Biochemist: An arginine in a target loop faces a tyrosine, a tryptophan and an aspartate of our antibody Fv. The target is an HTH arsR-type domain-containing protein from unclassified Chloroflexota.

Target sequence: MSTDEVIERYRAHADICKVLTDPKRLMVLDALRGGERSVGELAAALGIMLPNASQHLAVLRSAGLVDGRRVGTSVLYRLAEPGIVEACDIIHAIVERRLEARPPIPVASAAAPADPVTTAISEVTAS

Starting Fv: VH: EVQLQQSGAELVRPGALVKLSCKASGFTYTKVYIHWVKQRPEQGLEWIGWINRLNGMTIYDPRFRGKASITADTSSNTAYLQLSSLTSEDAAVYYCATGHPYNADLMAYWGQGTTLTVSA VL: DIQMTQSPSSLFASLGGKVTITCKASQDIRSYLAWFQHKPGKGPRLLIHYASKLQPGIPSRFSGSGSGRDYSFSISNLEPEDIATYYCLQYFNGFTFGGGTKLEIK

This is the structural model for those sequences.
Amino acid sequence: MSTDEVIERYRAHADICKVLTDPKRLMVLDALRGGERSVGELAAALGIMLPNASQHLAVLRSAGLVDGRRVGTSVLYRLAEPGIVEACDIIHAIVERRLEARPPIPVASAAAPADPVTTAISEVTAS
Amino acid sequence: EVQLQQSGAELVRPGALVKLSCKASGFTYTKVYIHWVKQRPEQGLEWIGWINRLNGMTIYDPRFRGKASITADTSSNTAYLQLSSLTSEDAAVYYCATGHPYNADLMAYWGQGTTLTVSA
Amino acid sequence: DIQMTQSPSSLFASLGGKVTITCKASQDIRSYLAWFQHKPGKGPRLLIHYASKLQPGIPSRFSGSGSGRDYSFSISNLEPEDIATYYCLQYFNGFTFGGGTKLEIK
């Protein structure tokens, strides 16, 4: 495989990652885990306007991450690559571990008392 | 050791409404997704829907839209399944489940089930 | 809208033997298929995901295979604890359980 062919494979990978940099597009992918949905259903589920949902779906479809099929006057969207939500779940697990990290408990020797952080208590007690 | 504790058995009349609960405990990270599944002996298992507890987004199988309403209380780590306009077809065991650590679609941890009886 | 046809609906087998259960999907589900064990009074137990990947702690006498529309699940060296109902689940598009297979051991 040539150097150019290797770089092109990494470019294709990077192009998919760029699509995942928008929070609303991540939420669209989540909304499709349970089956097909119309653009109207997605817009309602996400609390956004129809044109905005359509723009996100167009980007996802162009990247090959969702498919649409026409049913009457509507298009139903589904995940084209269900593995993408598995990748997102791994990233989400990383995010959740970081959000569960406790802020440092202030050293009280020279400062006014601060409220204890509930997260630190949870980590000490192991749930 | 993720544990899902479901509310106790329910006996209700046709046309009534019931709210079942599922409390998660045991693991340090909170599972975002809670699934609900219906089990009737002759019909097997049926997926009802799930909730993303971070943003409250719900997804239902089309057969349960209008029948089921899924909600969650993040402060108590509890998800709820509300069933309305009950009929004999709603009599079943209802399970909650949460996802596998690396795939939310895999129902890896299950509650013990809640039996719902609908008497005329 | 994906249909799952699970066969057989019930089975009798001998201890130490082997059984095979099949699931057929109405369309290609690209190996997004799980197998569950369900015993009365308990929630289902996930055994296998992605057609063939054993969950941690599940004995290797449980196995899964298949691709496309056609999937198989086998239990070898049957033990009394294997008495249960077994279900497949497709999770490619939506969630659809198979009809279940009740296993009896004599």
């Amino acid at each position: 495989m040539s150097t150019d062919e290797v770089i092109e494979r990494y470019r294709a990978h990077a192009d998919i990652c760029k699509v995942l940099t928008d929070p609303k597009r991540l939420m669209v992918l989540d909304a499709l885990r349970g089956g097909e949905r119309s653009v109207g259903e997605l817009a309602a589920a996400l609390g956004i306007m129809l044109p905005n949902a359509s723009q996100h779906l167009a980007v996802l479809r162009s990247a090959g991450l969702v498919d649409g099929r026409r049913v009457g006057t509507s298009v139903l969207y589904r995940l084209a690559e269900p593995g993408i939500v598995e990748a997102c779940d791994i990233i989400h697990a990383i995010v959740e571990r970081r959000l569960e990290a406790r802020p440092p408990i202030p050293v009280a020797s020279a400062a006014a008392p601060a409220d204890p952080v509930t997260t630190a208590i949870s980590e000490v007690t192991a749930s | 050791e993720v544990q899902l504790q479901q509310s106790g058995a329910e006996l209700v009349r046709p046309g009534a409404l019931v709210k079942l609960s599922c409390k998660a405990s045991g693991f340090t990270y909170t599972k975002v997704y809670i699934h609900w599944v219906k089990q009737r002996p002759e019909q097997g298992l049926e997926w009802i829907g799930w909730i993303n507890r971070l943003n409250g987004m719900t997804i239902y199988d089309p057969r349960f839209r209008g029948k089921a309403s899924i909600t969650a209380d993040t402060s108590s780590n509890t998800a709820y399944l509300q069933l309305s306009s009950l009929t004999s077809e709603d009599a079943a065991v209802y399970y909650c489940a949460t996802g596998h650590p690396y795939n939310a679609d895999l129902m890896a941890y299950w509650g013990q089930g809640t039996t719902l009886t609908v008497s005329a | 809208d994906i249909q799952m046809t699970q066969s057989p609906s019930s089975l009798f087998a001998s201890l130490g033997g082997k059984v095979t259960i099949t699931c057929k999907a109405s369309q290609d589900i690209r190996s997004y298929l799980a197998w569950f064990q369900h015993k009365p009074g308990k929630g289902p137990r996930l055994l296998i995901h992605y057609a063939s990947k054993l969950q941690p702690g599940i004995p290797s006498r449980f196995s899964g295979s298949g691709s496309g529309r056609d999937y198989s699940f086998s239990i070898s060296n049957l033990e009394p604890e294997d008495i249960a109902t077994y279900y497949c689940l497709q999770y490619f598009n939506g969630f659809t359980f198979g009809g279940g297979t009740k296993l009896e051991i004599k």

Structural biologist: That is Arg33. Numbering is sequential along each chain; HC and LC mark heavy- and light-chain residues, and unmarked ones are the target's. The structures, and every verdict on binding, come from computation rather than measurement.

Biochemist: What do HC Ile59Val and LC Gly94Trp do together?

Structural biologist: The isoleucine rests against Gly34 and Arg37, while the glycine skims Arg33 through Gly35. Predicted affinity decreases sharply, and no reliable pose emerges. Tryptophan may crowd that loop, though either swap could be responsible.

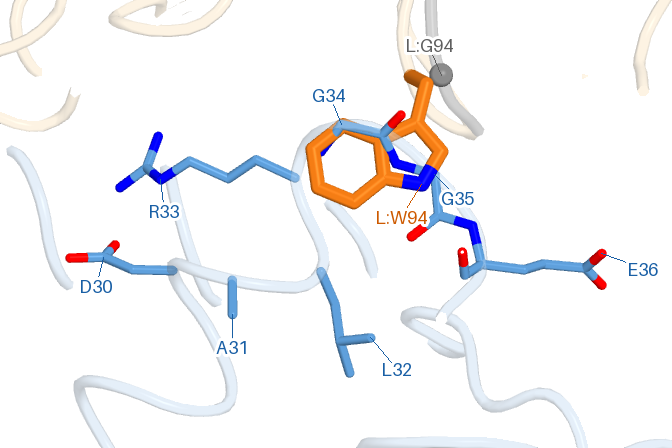
LC Gly94Trp overlaid on the earlier pose near Asp30 through Glu36, with the old side chain gray, the new orange and target residues blue. Each close-up shows one of several predicted models, with close polar atoms joined by dashes; some don't hold up in repeat predictions, and the text doesn't count them.

Biochemist: And HC Asp105Glu with LC Phe92His?

Structural biologist: The aspartate forms a salt bridge with Arg33; the phenylalanine lies against Pro82. This variant is predicted to weaken binding greatly. Its placement is uncertain, but a longer acid or a more polar ring might fit poorly.

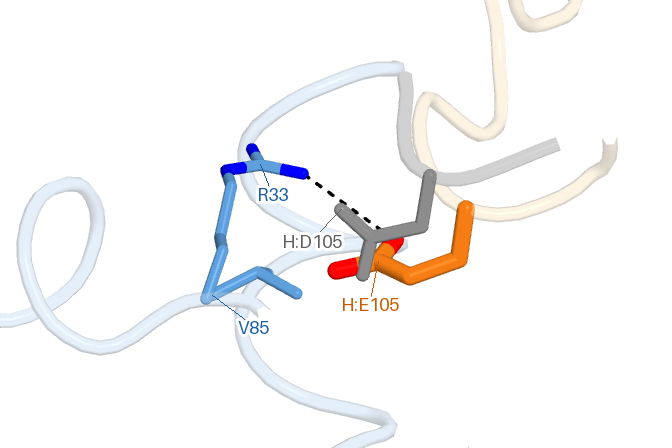
HC Asp105Glu with Arg33 and Val85.

Biochemist: What about LC Tyr32Gly alone?

Structural biologist: The tyrosine covers Pro82 and hydrogen-bonds to the Gly83 backbone. The swap is expected to reduce affinity. Glycine keeps no lasting contact, so losing both ring and hydroxyl is the likely cost.

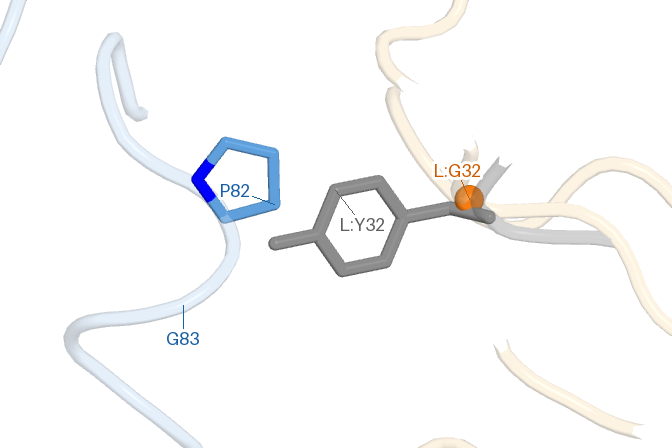
LC Tyr32Gly with Pro82 and Gly83.

Biochemist: HC Asn103Thr with LC Phe92Met?

Structural biologist: The asparagine grazes Glu86 and Asp89, and the phenylalanine meets Pro82. The pair is predicted to be very harmful. Without a dependable pose, the cause stays open.

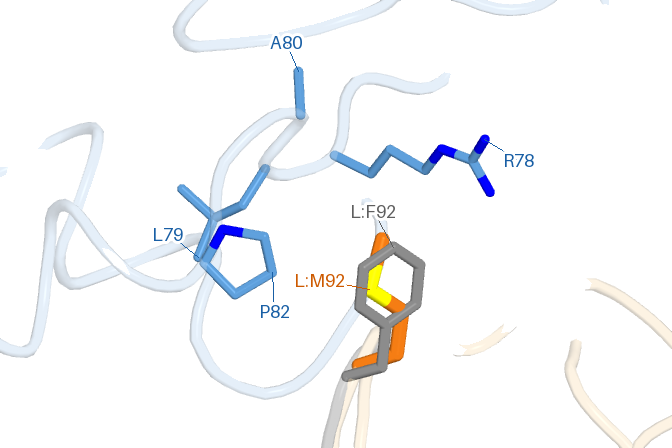
LC Phe92Met with Arg78, Leu79, Ala80 and Pro82.

Biochemist: Suppose LC Tyr32Glu accompanies LC Phe92Val.

Structural biologist: Both original rings touch Pro82, and the tyrosine also bonds to Gly83. Predicted affinity decreases steeply. The complex cannot be modelled with confidence, perhaps because Pro82 loses two aromatic partners at once.

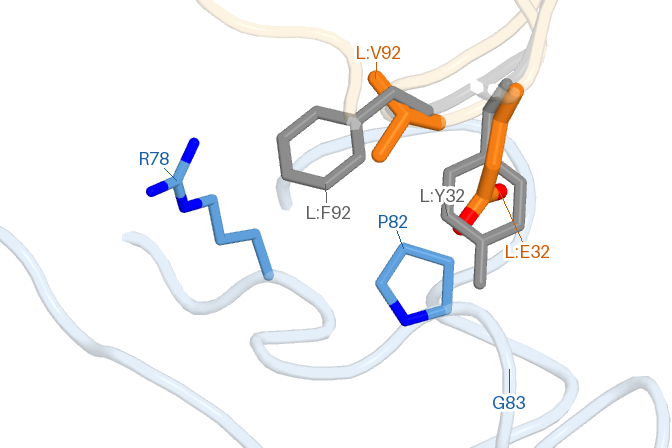
LC Tyr32Glu and LC Phe92Val overlaid on the earlier pose near Arg78, Pro82 and Gly83.

Biochemist: How does LC Phe92Pro fare?

Structural biologist: It replaces that same ring against Pro82, and is predicted to strengthen binding, making this the working design. Proline still touches Pro82 and adds a backbone-to-backbone hydrogen bond with Gly34. LC Gln27 now bonds to Arg78, and LC Asn93 to the Leu79 backbone. Proline's restricted backbone may shape the loop for these bonds, as histidine, methionine and valine would not.

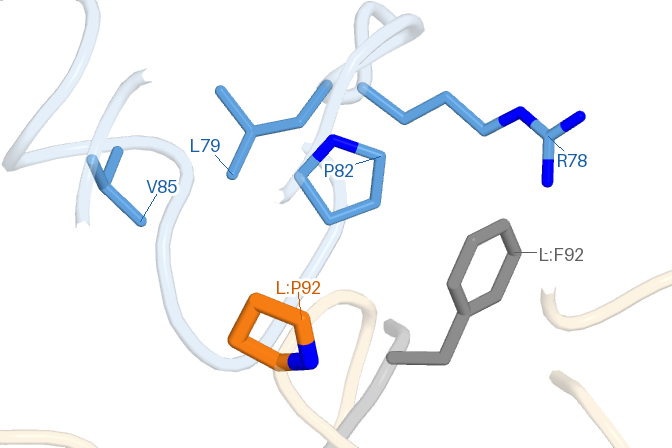
LC Phe92Pro with Arg78, Leu79, Pro82 and Val85.

Biochemist: On that design, HC Asn103Arg?

Structural biologist: The asparagine now leans on Glu86. Predicted affinity is essentially unchanged, so the working design stands. Arginine only brushes Asp89, with no salt bridge despite the nearby acids.

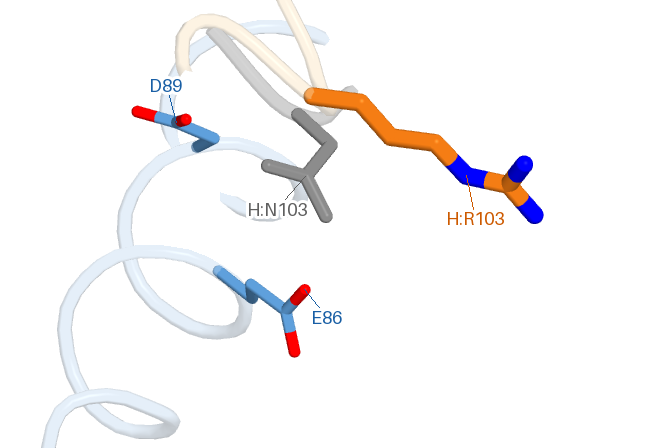
HC Asn103Arg with Glu86 and Asp89.

Biochemist: What of HC Pro101Phe plus LC Asn93Arg?

Structural biologist: The proline hardly reaches Asp89 and Ala93; the asparagine bonds to the Leu79 backbone. The pair is predicted to be harmless, but brings no gain and is dropped. Phenylalanine meets Ala93, and arginine bonds to the backbones of Gly35, Leu79 and Ala80. However, it sits near the like-charged Arg78, and HC Tyr102 loses Ile90 and Ala93. Gains and losses may cancel.

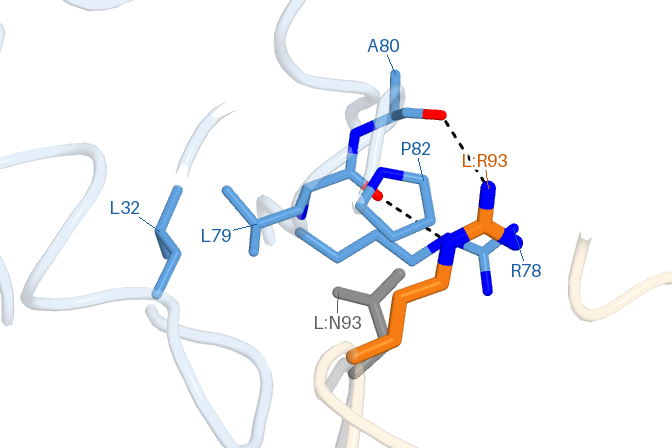
LC Asn93Arg with Leu32, Arg78, Leu79, Ala80 and Pro82.

Biochemist: LC Tyr32Gln with LC Gly94Lys?

Structural biologist: The tyrosine spans Pro82 and Gly83 with its hydrogen bond intact, and the glycine skims Gly34 and Gly35. This is expected to reduce affinity substantially. Glutamine makes only glancing contact, lysine finds no stable partner, and the bond from LC Gln27 to Arg78 disappears. The missing ring plausibly contributes.

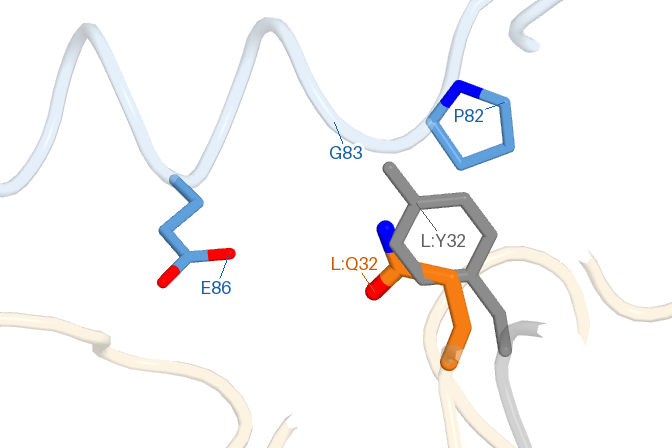
LC Tyr32Gln with Pro82, Gly83 and Glu86.

Biochemist: And HC Pro101Trp by itself?

Structural biologist: The proline lies at the fringe of Asp89 and Ala93. The swap is predicted to leave binding much the same and is not kept. Tryptophan takes up Ala93 while HC Tyr102 lets it go, apparently an even trade.

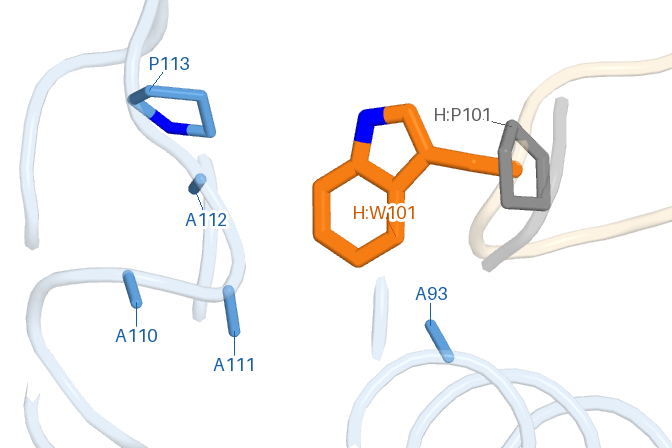
HC Pro101Trp near Ala93 and Ala110 through Pro113, with the old binder overlaid on the new pose.

Biochemist: What happens with LC Tyr32Val and LC Gly94Leu?

Structural biologist: Again the tyrosine holds Pro82 and Gly83, and the glycine borders Gly34 and Gly35. The variant is predicted to weaken binding severely. No trustworthy pose results; lost ring contact, added bulk or both could be responsible.

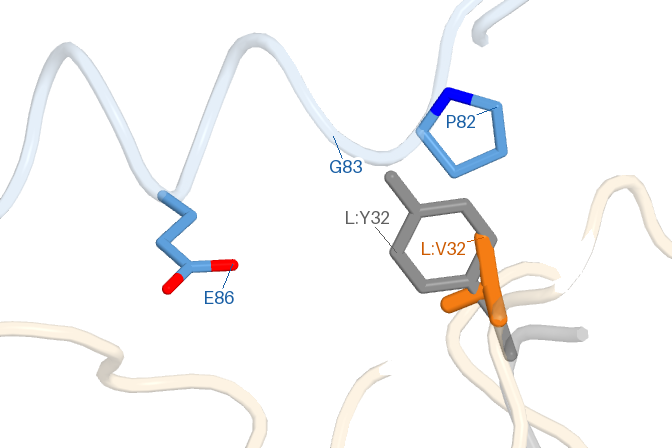
LC Tyr32Val with Pro82, Gly83 and Glu86.

Biochemist: HC Tyr33Phe with HC Tyr102Thr?

Structural biologist: The first tyrosine hydrogen-bonds to Asp30; the second contacts Ile90 and Ala93. Predicted affinity increases, and both swaps enter the working design. Phenylalanine sits against Asp30 and Arg33, while threonine retains Ile90. The hydroxyl bond to Asp30 seems dispensable, but the contacts do not explain the gain or single out either swap.

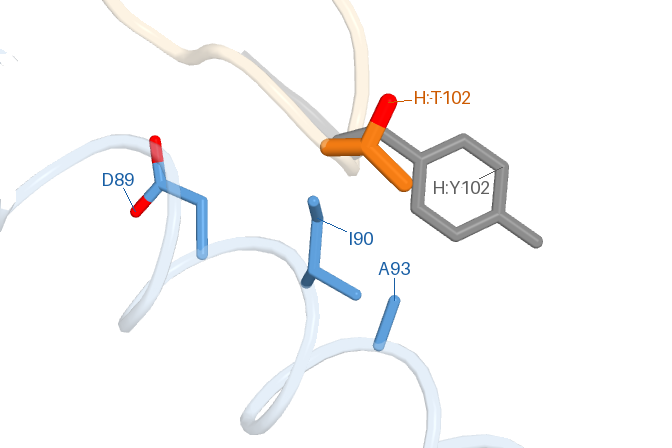
HC Tyr102Thr with Asp89, Ile90 and Ala93.

Biochemist: From there, HC Lys31Leu with HC Phe33Asn?

Structural biologist: The lysine touches His92 and forms salt bridges with Asp30 and Asp89, despite Arg33 nearby. The phenylalanine covers Asp30 and Arg33. Together the swaps are predicted to be highly harmful. Leucine contacts His92, Ala93 and Glu96, asparagine scarcely reaches Arg33, and HC Thr102 loses Ile90. A new bond from HC Asn52 to Asp30 probably cannot replace the charge pairing and ring.

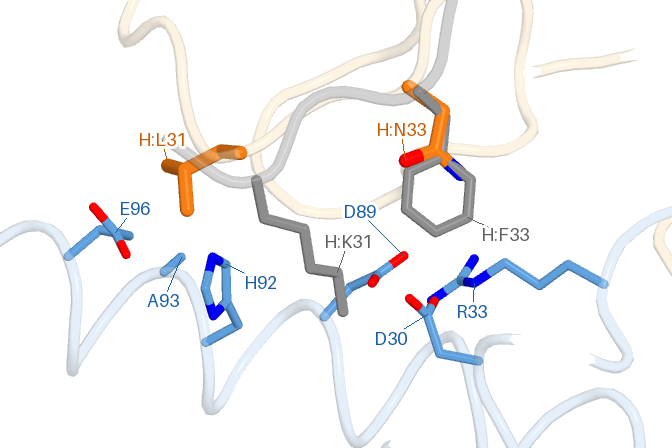
HC Lys31Leu and HC Phe33Asn with Asp30, Arg33, Asp89, His92, Ala93 and Glu96.

Biochemist: How about HC Ile59Gln with HC Asn103Leu?

Structural biologist: The isoleucine lies along Gly34, Gly35 and Arg37, and the asparagine hydrogen-bonds to Glu86. Predicted affinity holds level, and the working design stays. Glutamine keeps Gly34 and Arg37, and leucine still touches Glu86, suggesting some latitude in polarity at both positions.

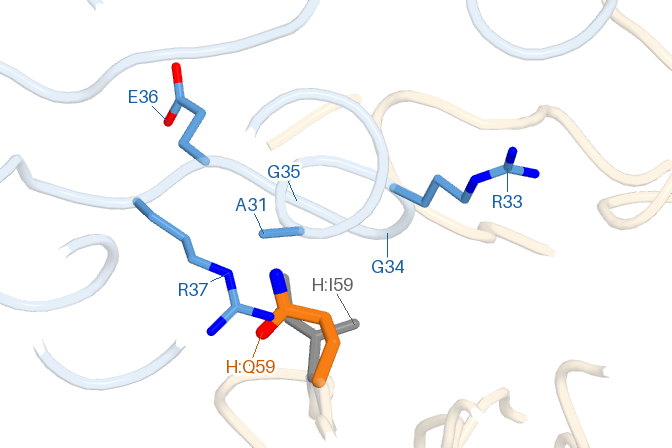
HC Ile59Gln with Ala31 and Arg33 through Arg37.

Biochemist: HC Asn52Leu with HC Asn103Arg?

Structural biologist: The first asparagine just grazes Asp30, while the second bonds to Glu86. The pair is expected to enhance affinity and joins the working design. Both new side chains make only faint contact, but the pose shifts. HC Trp50 gains Asp30 and Ala31, and HC Met57 gains Asp30, while HC Ile59 leaves Gly34 and Gly35 and HC Thr58 loses its bond to Arg37. The repositioning may explain the benefit. Arginine alone was neutral in an earlier background, but leucine is never isolated.

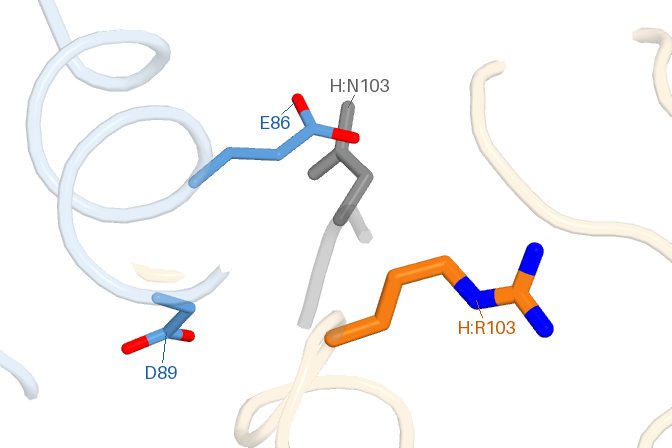
HC Asn103Arg with Glu86 and Asp89.

Biochemist: And HC Thr28Asp with LC Asn93Ser?

Structural biologist: The threonine brushes Ala120 and Ile121; the asparagine rests on Leu79 and bonds to its backbone. Predicted affinity decreases greatly, with no credible pose. Serine may be too short for that bond, or aspartate may suit its nonpolar neighbours poorly.

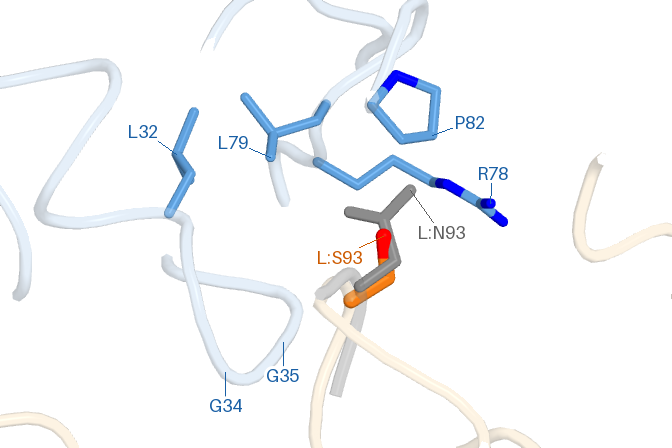
LC Asn93Ser overlaid on the earlier pose near Leu32, Gly34, Gly35, Arg78, Leu79 and Pro82.

Biochemist: What does HC Thr28Val do?

Structural biologist: It alters that same light contact with Ala120 and Ile121. The swap is predicted to be harmless, without any advantage, and is left out. Valine just reaches Glu100, consistent with a peripheral position.

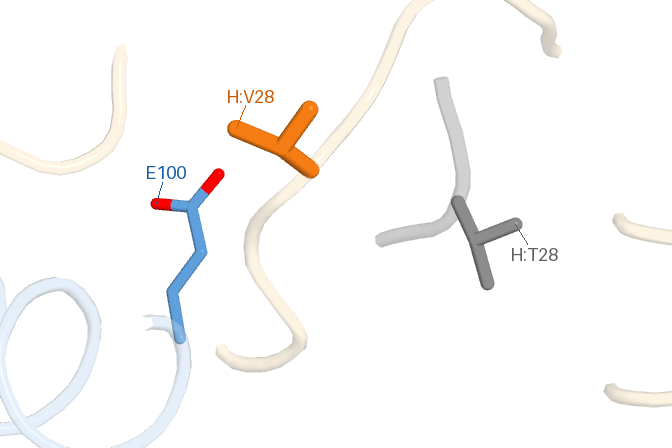
HC Thr28Val near Glu100, with the old binder overlaid on the new pose.

Biochemist: Which design comes out best?

Structural biologist: The one carrying LC Phe92Pro with HC Tyr33Phe, Asn52Leu, Tyr102Thr and Asn103Arg. It is predicted to bind far more strongly than the start, with a confidently modelled interface.

Final sequences: VH: EVQLQQSGAELVRPGALVKLSCKASGFTYTKVFIHWVKQRPEQGLEWIGWILRLNGMTIYDPRFRGKASITADTSSNTAYLQLSSLTSEDAAVYYCATGHPTRADLMAYWGQGTTLTVSA VL: DIQMTQSPSSLFASLGGKVTITCKASQDIRSYLAWFQHKPGKGPRLLIHYASKLQPGIPSRFSGSGSGRDYSFSISNLEPEDIATYYCLQYPNGFTFGGGTKLEIK

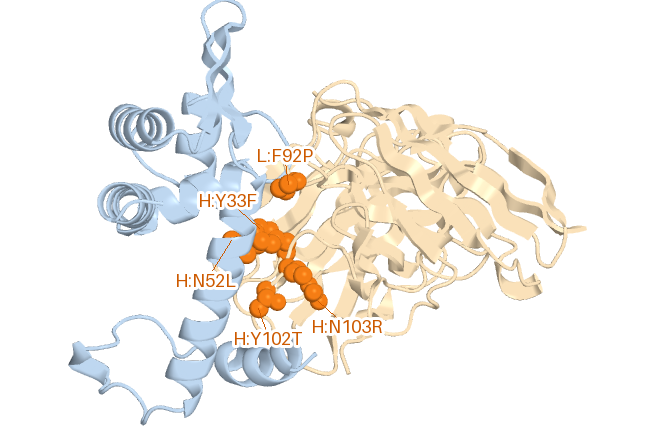
The final complex, with the target pale blue, the binder pale orange and side chains that differ from the start as orange spheres.

Biochemist: So what does this target want?

Structural biologist: Around Asp30 and Arg33, the predictions favor aromatic rings at HC 33 and 50, HC Asp105 pairing with Arg33, and HC Lys31 bridging Asp30 and Asp89. Across Arg78 through Gly83, they favor LC Tyr32, a proline at LC 92, and an LC 93 side chain able to bond to the Leu79 backbone. HC 101 and 103 can accept quite different side chains, and added contacts alone guarantee nothing. Avoid replacing LC Tyr32, or removing the HC 31 charge and HC 33 ring together. Keeping LC Gly94 also looks prudent, though its replacements always come with another swap.